Editing a nanobody against a Polaribacter replication protein

The target was the Polaribacter replication protein: MSYTNVPNYIFDAYLKILKPSEMCILLVIIRQTYGWYNKRTKSYKKQDWISQRFFEEKTNLSIRTISSGIEGLIEKGIITLTNEQGHLLVSAQQRRMTSKIFYALRRREINGKVNQQYTSKKNTRFLTDNQRYQEIMRQQNLHNNNENH

The starting nanobody, numbered sequentially along its chain: QVQLQESGGGLVQPGGSLRLSCAASGLTSYGYAMGWFRQAPGKEREFVAMIRPVPIDADYADSVKGRFTISRDNGKNTVYLQMDSLKPEDTAVYYCAAIRLRYLDIRDIDNIASWGQGTQVTVSS

Predicted complex (target, then binder):
Amino acid sequence: MSYTNVPNYIFDAYLKILKPSEMCILLVIIRQTYGWYNKRTKSYKKQDWISQRFFEEKTNLSIRTISSGIEGLIEKGIITLTNEQGHLLVSAQQRRMTSKIFYALRRREINGKVNQQYTSKKNTRFLTDNQRYQEIMRQQNLHNNNENH
Amino acid sequence: QVQLQESGGGLVQPGGSLRLSCAASGLTSYGYAMGWFRQAPGKEREFVAMIRPVPIDADYADSVKGRFTISRDNGKNTVYLQMDSLKPEDTAVYYCAAIRLRYLDIRDIDNIASWGQGTQVTVSS
């Protein structure tokens, strides 16, 4: 029997604020990231390219409902979307212009260095994919260690 | 339109404490982080602390870690900044701030959606 680790705050905090469609979409994203472990790197997949068709197949939701649910998750700061270059997609227009969209759970951006990064941010409007990856993997490693028991 | 109203500033001796409050109206509680920036005379406005509503999670500037605590009332759009072990360097106007969570960097002053009017904190002997 296999399992996908789900952070407890999904249950403890998000259930009360998410629409059912938003929760369905979030679970697909969790399954495509926390659900894939690489034994060589000892880490879970940080993000995944997920097509509109894959969301439809997994959730049985309409295209419009999926799009609206993704927007709601972005608005609540729960997920991040990036293109192949790691550039953040924050608007619907940016998403429409992007053929492959990568999805990840959002956590905290940066601990301990926030003011320094922001004072030199002229060319860094978006966090890099690596920064998001490191936070996601840190949380995944904590949960994976607990799940092995 | 998000509206923010601060209170709690004042004059205190070094080593003393103050508690700032900020009440928000006109926002949904799940789309915004709230917190404080401060501005000393002749200096740029700088990040102090920010708190996410769900899950509740706080970030602090290094200069205030361990001395300041940001918190939030259950069921209210009110945040508090408990300031302990105050130093003369903490003297500034403290501004309540709200930022939309769609921005990845909730400490980014350029993306603040709403500011309060500011409350003066003066630490002097």
């Amino acid at each position: 029997m296999s399992y996908t680790n789900v952070p407890n705050y999904i249950f403890d905090a998000y259930l009360k604020i998410l629409k059912p469609s938003e929760m369905c979409i979030l679970l697909v994203i969790i399954r495509q990231t926390y659900g894939w472990y690489n034994k060589r790197t000892k880490s879970y997949k940080k993000q995944d390219w997920i097509s509109q068709r894959f969301f439809e197949e997994k959730t049985n939701l309409s295209i419009r409902t999926i799009s609206s649910g993704i927007e709601g998750l972005i608005e609540k700061g729960i997920i991040t979307l990036t293109n192949e270059q790691g550039h953040l997609l924050v608007s619907a227009q940016q998403r429409r212009m992007t053929s492959k969209i990568f999805y990840a759970l959002r956590r905290r951006e940066i601990n301990g260095k926030v003011n320094q990064q922001y004072t030199s941010k002229k060319n860094t409007r978006f966090l890099t994919d690596n920064q998001r990856y490191q936070e996601i993997m840190r949380q995944q490693n904590l949960h994976n260690n607990n799940e092995n028991h | 339109q998000v509206q923010l109203q601060e209170s709690g500033g004042g004059l205190v001796q070094p080593g003393g404490s103050l508690r700032l409050s900020c009440a928000a109206s006109g926002l949904t509680s799940y789309g915004y982080a709230m917190g404080w920036f401060r501005q000393a005379p002749g200096k740029e406005r700088e990040f102090v602390a920010m708190i996410r509503p769900v899950p509740i999670d706080a970030d602090y500037a290094d200069s205030v870690k361990g001395r300041f605590t940001i918190s939030r009332d259950n069921g209210k759009n009110t945040v508090y900044l408990q300031m302990d072990s105050l130093k003369p360097e903490d003297t500034a106007v403290y501004y309540c701030a709200a930022i939309r969570l769609r921005y990845l960097d909730i400490r980014d002053i350029d993306n603040i959606a709403s500011w309060g009017q500011g409350t003066q904190v003066t630490v002097s002997s």

Nothing was tested at the bench; all structures and effects on binding are computed predictions.

1. Carrying L104->P, the binder probably bound more strongly than the starting design. In CDR3, proline kept leucine's packing against target L88 and its backbone hydrogen bond to target R106. The pose shifted: binder Y103 met target V90, while binder R100 lost its salt bridge to target E75. Proline may have helped by stiffening the loop. The edit was kept.

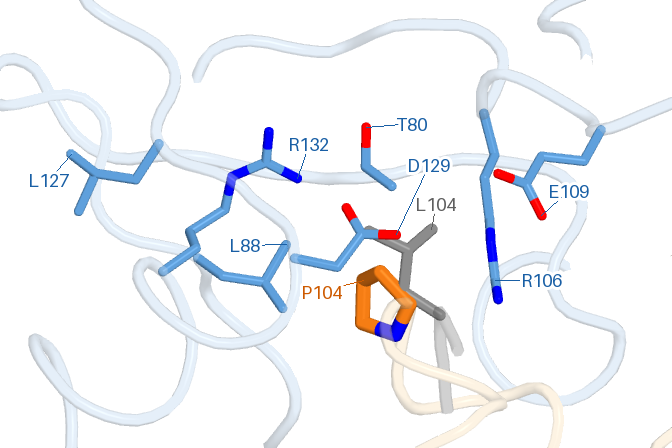
L104->P, with the old side chain gray, the new one orange and target residues, including L88 and R106, blue. Dashes in these pictures mark polar contacts in a single prediction; the description keeps to bonds found in a majority of the models.

2. The T28->D + Y30->T variant showed greatly reduced predicted binding relative to the best design so far, and could not be placed reliably. In CDR1, T28 had made no lasting contact, whereas Y30 had rested on target I17 and K76, making the lost ring the likelier cause.

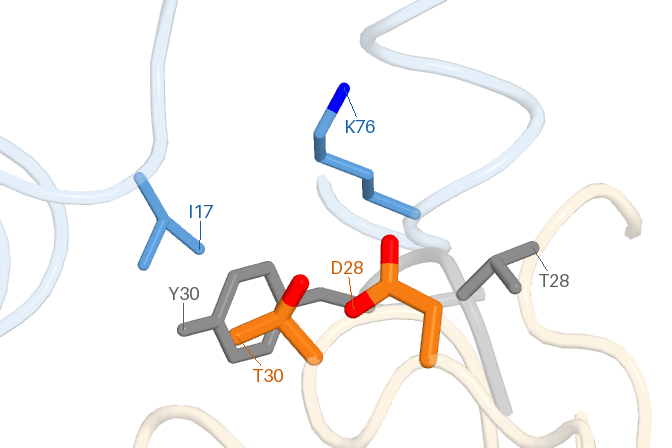
T28->D + Y30->T, overlaid on the earlier pose beside target I17 and K76.

3. The complex with the binder bearing Y30->Q + D105->N was likely looser than with the best design so far. Glutamine still reached target I17 but no longer K76, and the pose moved. Binder position 105 had no stable contact either way, so thinner packing at 30 was a plausible explanation.

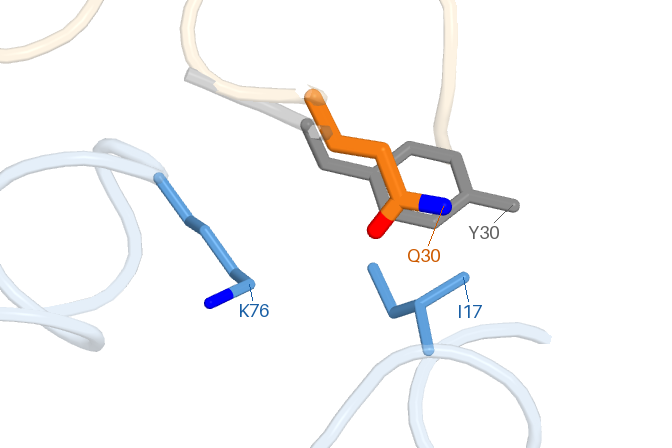
Y30->Q beside target I17 and K76.

4. After I99->R + L101->P, the binder showed a large predicted loss in affinity and had no trustworthy pose. In CDR3, I99 had no regular partner, but the L101 backbone had hydrogen-bonded to target R106. Proline could have distorted that backbone, or the new arginine could have disturbed the loop.

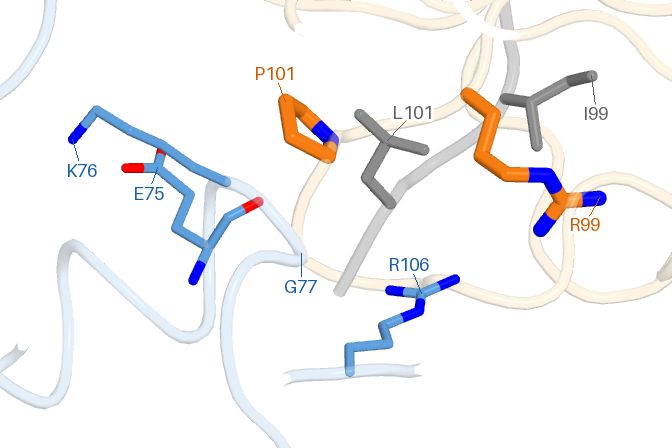
I99->R + L101->P, overlaid on the earlier pose near target K76 and R106.

5. Y30->T alone was a large predicted regression from the best design so far, with no dependable pose. The damage seen in design 2 therefore did not require T28->D. Short, branched threonine presumably could not cover target I17 and K76 as tyrosine had.

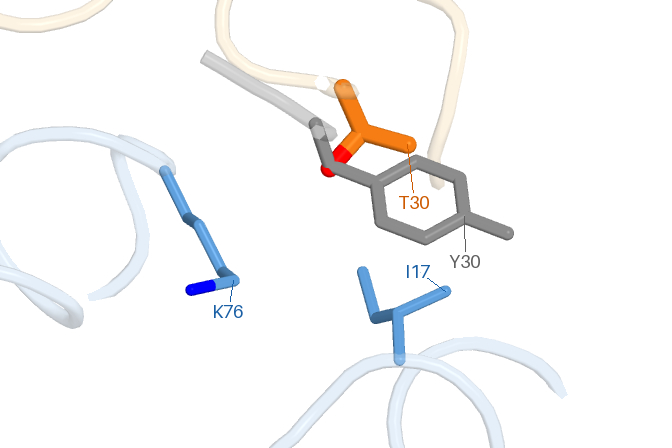
Y30->T beside target I17 and K76.

6. Carrying D59->L, the binder probably bound about as well as the best design so far. This CDR2 position lost its hydrogen bond to the backbone of target G112, and the pose shifted without leucine finding a partner. That bond seemed dispensable, but the edit was not kept.

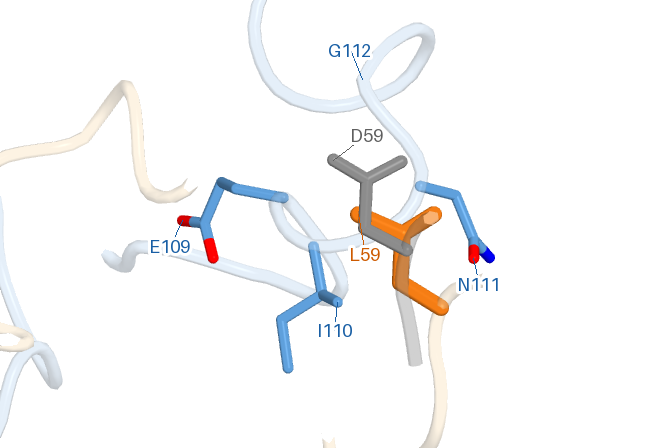
D59->L near target E109 through G112.

7. The P55->W + A58->N variant showed sharply reduced predicted binding, and its placement was uncertain. In CDR2, P55 had sat against target Y9 and Y14, while A58 only grazed target N111. Tryptophan might have crowded the tyrosines, but either edit could have been responsible.

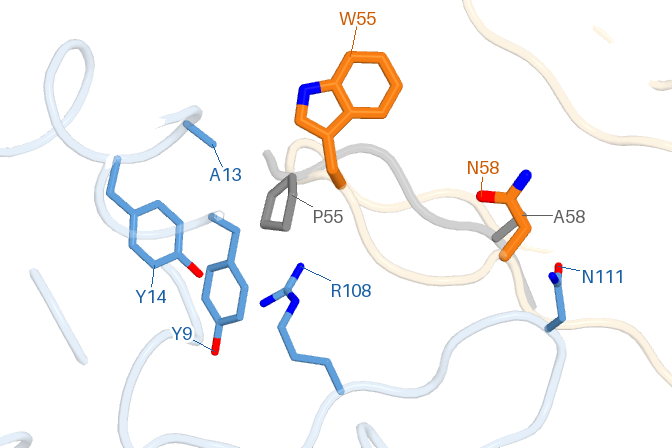
P55->W + A58->N, overlaid on the earlier pose near target Y9, Y14 and N111.

8. The complex with D59->L + Y103->W was likely far looser, and no reliable pose emerged. Binder Y103 had touched target V90 and made a backbone hydrogen bond to target R106. Since D59->L alone was neutral, suspicion fell on tryptophan, whose larger ring may not have fitted.

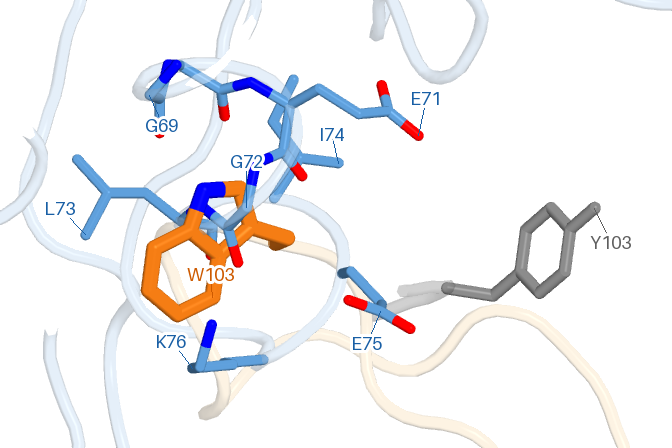
Y103->W, overlaid on the earlier pose beside target G69 through K76.

9. After Y30->N, the binder showed a steep loss in predicted affinity and no convincing pose. Asparagine, like threonine, is short and polar. Longer glutamine had at least held target I17, suggesting that this position needed reach as well as packing surface.

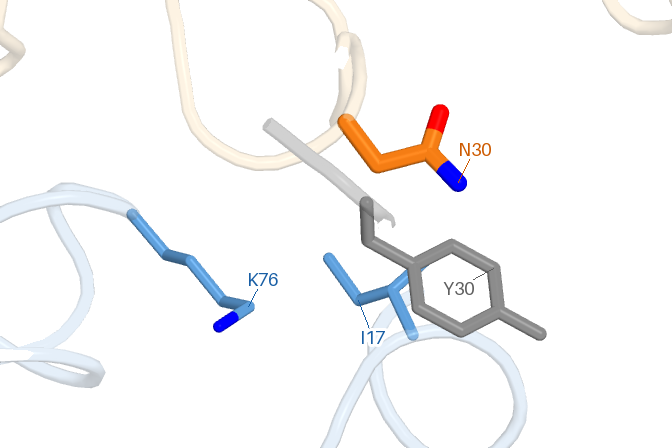
Y30->N beside target I17 and K76.

10. D57->T + I106->V brought essentially no predicted change and was not kept. Binder position 57 lost its salt bridge to target R108, and binder position 106 went from brushing target R106 to brushing target E109. In the shifted pose, binder P55 picked up target A13, which may have compensated.

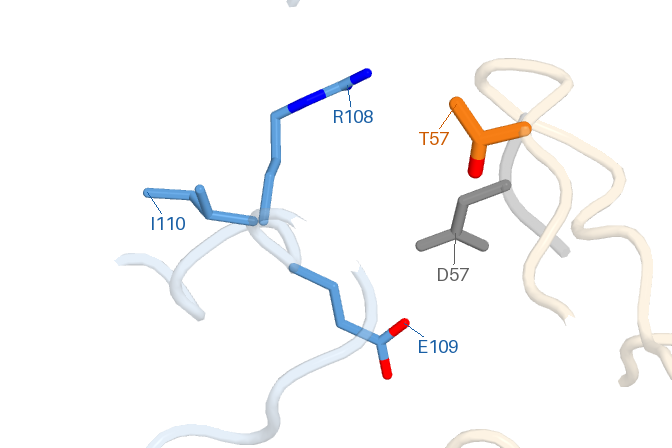
D57->T near target R108, E109 and I110.

11. Carrying P55->K + D57->E, the binder was probably much weaker than the best design so far, with no credible placement. Lysine put a flexible, charged chain where proline had met target Y9 and Y14. Glutamate kept the charge that had paired with target R108, so lysine looked more suspect, though neither edit was isolated.

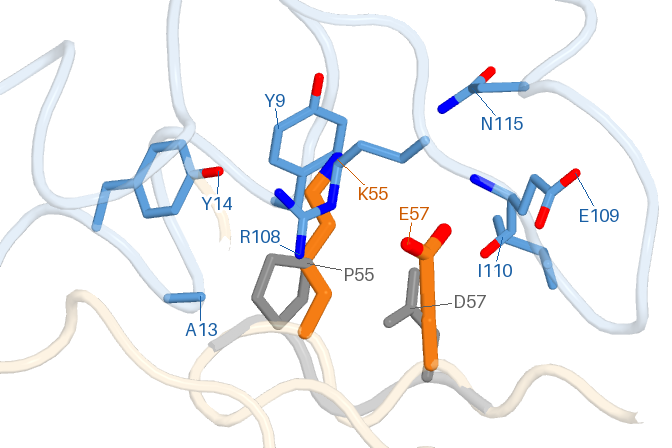
P55->K + D57->E, overlaid on the earlier pose near target Y9, Y14 and R108.

12. The R102->N variant showed much poorer predicted binding and no well-defined pose. This CDR3 arginine had formed a salt bridge with target E71, lain against target I74 and hydrogen-bonded to the backbone of target V90. Short, neutral asparagine presumably could not do all three jobs.

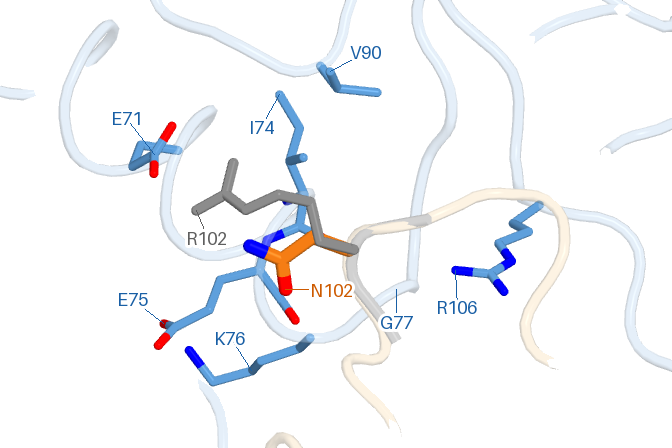
R102->N, overlaid on the earlier pose near target E71, I74 and V90.

13. The complex with D59->T + L101->V was likely much looser, and its geometry was unresolved. Binder position 59 had tolerated leucine, which pointed tentatively to valine. Branching next to the backbone may have upset the hydrogen bond from binder position 101 to target R106.

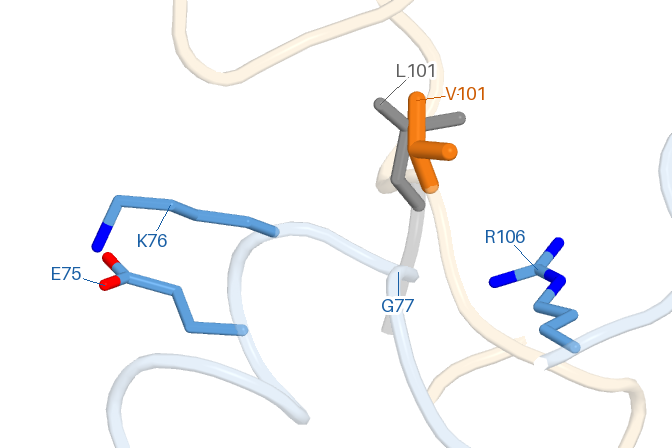
L101->V, overlaid on the earlier pose near target K76 and R106.

14. After A58->N alone, the binder showed a large drop in predicted affinity and lacked a reliable pose. Alanine's faint contact with target N111 did not explain this; the shape of CDR2 may have mattered. It also meant that design 7 could not be blamed on tryptophan.

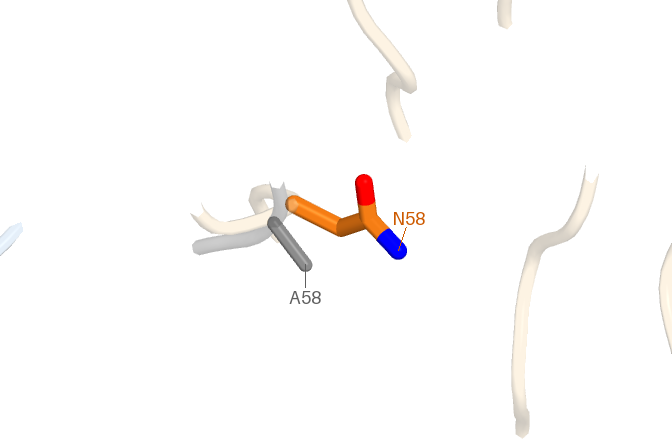
A58->N, with no target residue close enough to draw.

15. P104->I was a predicted regression from the best design so far. Isoleucine kept target L88 and added target T80, R106, V114, Y118 and F126, while binder I106 gained target E109. However, the backbone hydrogen bond from position 104 to target R106 disappeared. Leucine had made that bond and also trailed proline, so loop rigidity seemed to matter more than extra packing.

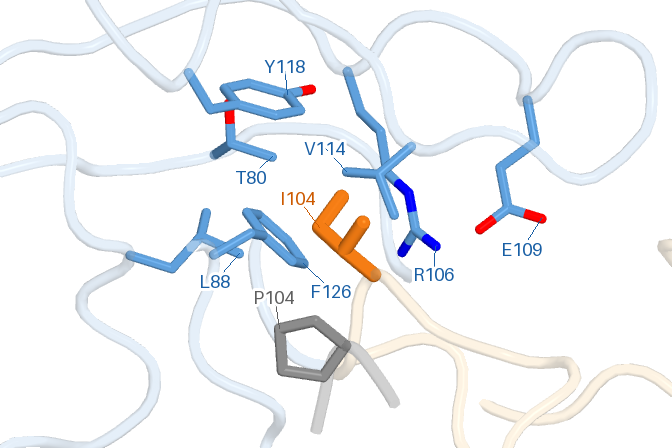
P104->I among target T80, L88, R106, V114, Y118 and F126.

16. Carrying G31->T + I56->P, the binder was probably stronger than the best design so far. In CDR1, glycine had only skimmed target E75 and K76, whereas threonine settled against E75. Binder position 56 had no persistent contact before or after, though proline may have steadied CDR2. As the pose moved, binder P55 gained target A13, binder V54 lost target Y14, and binder P104 lost its hydrogen bond to target R106. Both edits were kept, and neither could be credited alone.

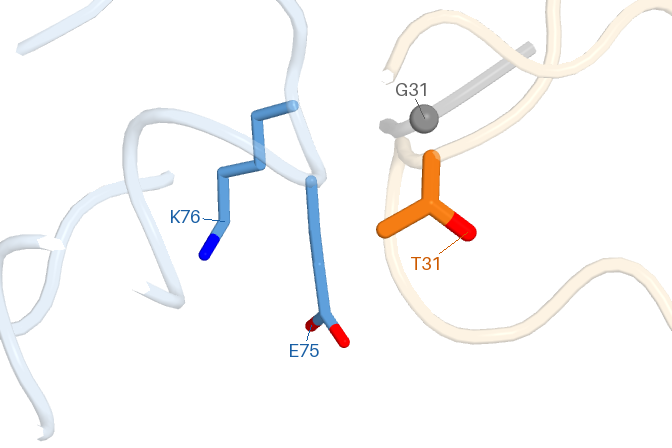
G31->T beside target E75 and K76.

17. The Y30->K + R107->I variant showed far weaker predicted binding than this new best, and could not be positioned with confidence. Binder Y30 had leaned on target I17, while binder R107 had no steady partner. The result fitted the earlier losses on replacing tyrosine, although R107->I may have contributed.

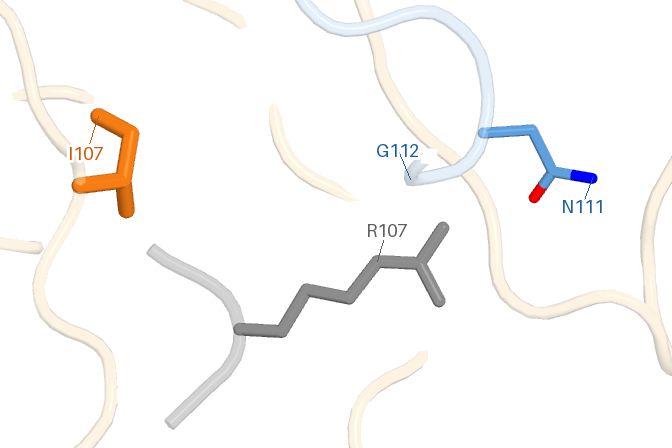
R107->I, overlaid on the earlier pose near target N111 and G112.

18. The complex with A113->S was likely tighter than with the best design so far, and the edit was kept. Neither residue at this CDR3 position made lasting target contact, but the pose shifted and binder P104 gained packing against target T80. The benefit was presumably indirect.

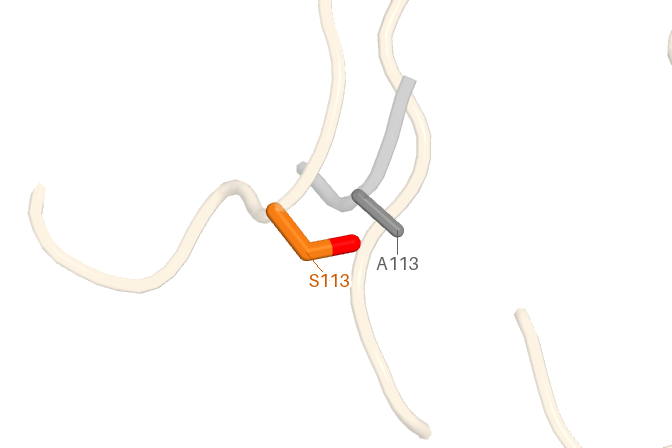
A113->S, with no target residue close enough to draw.

The best design overall carried G31->T + I56->P + L104->P + A113->S. It had a confidently modelled interface and was predicted to bind far better than the start: QVQLQESGGGLVQPGGSLRLSCAASGLTSYTYAMGWFRQAPGKEREFVAMIRPVPPDADYADSVKGRFTISRDNGKNTVYLQMDSLKPEDTAVYYCAAIRLRYPDIRDIDNISSWGQGTQVTVSS

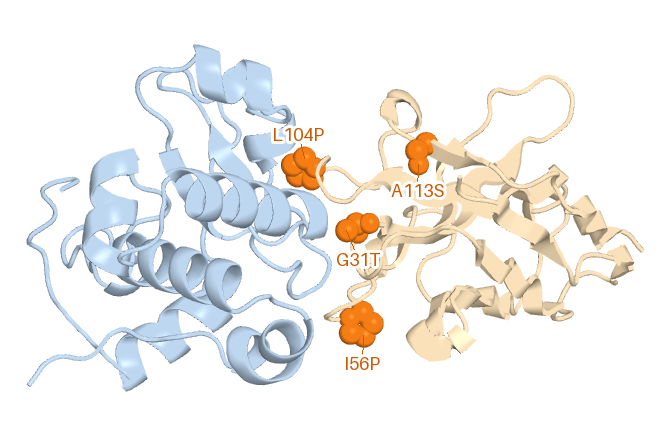
The final complex, with the target pale blue, the binder pale orange and side chains changed from the start as orange spheres.

For this target, the predictions favored a binder that used all three loops. In CDR3, they favored a long, positive R102 reaching target E71, E75, I74 and V90, and a rigid P104 against target T80, L88 and Y118. Alongside these, binder L101 rested on target K76 and binder Y103 on target V90. In CDR1, they favored aromatic Y30 on target I17, accompanied by T31 on target E75. In CDR2, compact, nonpolar V54 and P55 covered the helical patch of target Y9, A13, Y14 and I17, whereas the polar contacts of binder D57 and D59 appeared replaceable.

The predictions argued most clearly against short polar residues at binder positions 30 and 102, asparagine at 58, and trading P104 for a larger aliphatic side chain. With less certainty, because the edits came in pairs, they disfavored lysine at 55, proline or valine at 101, and tryptophan at 103. More contacts did not guarantee better predicted binding, and positions without direct contact, such as 113, were worth exploring.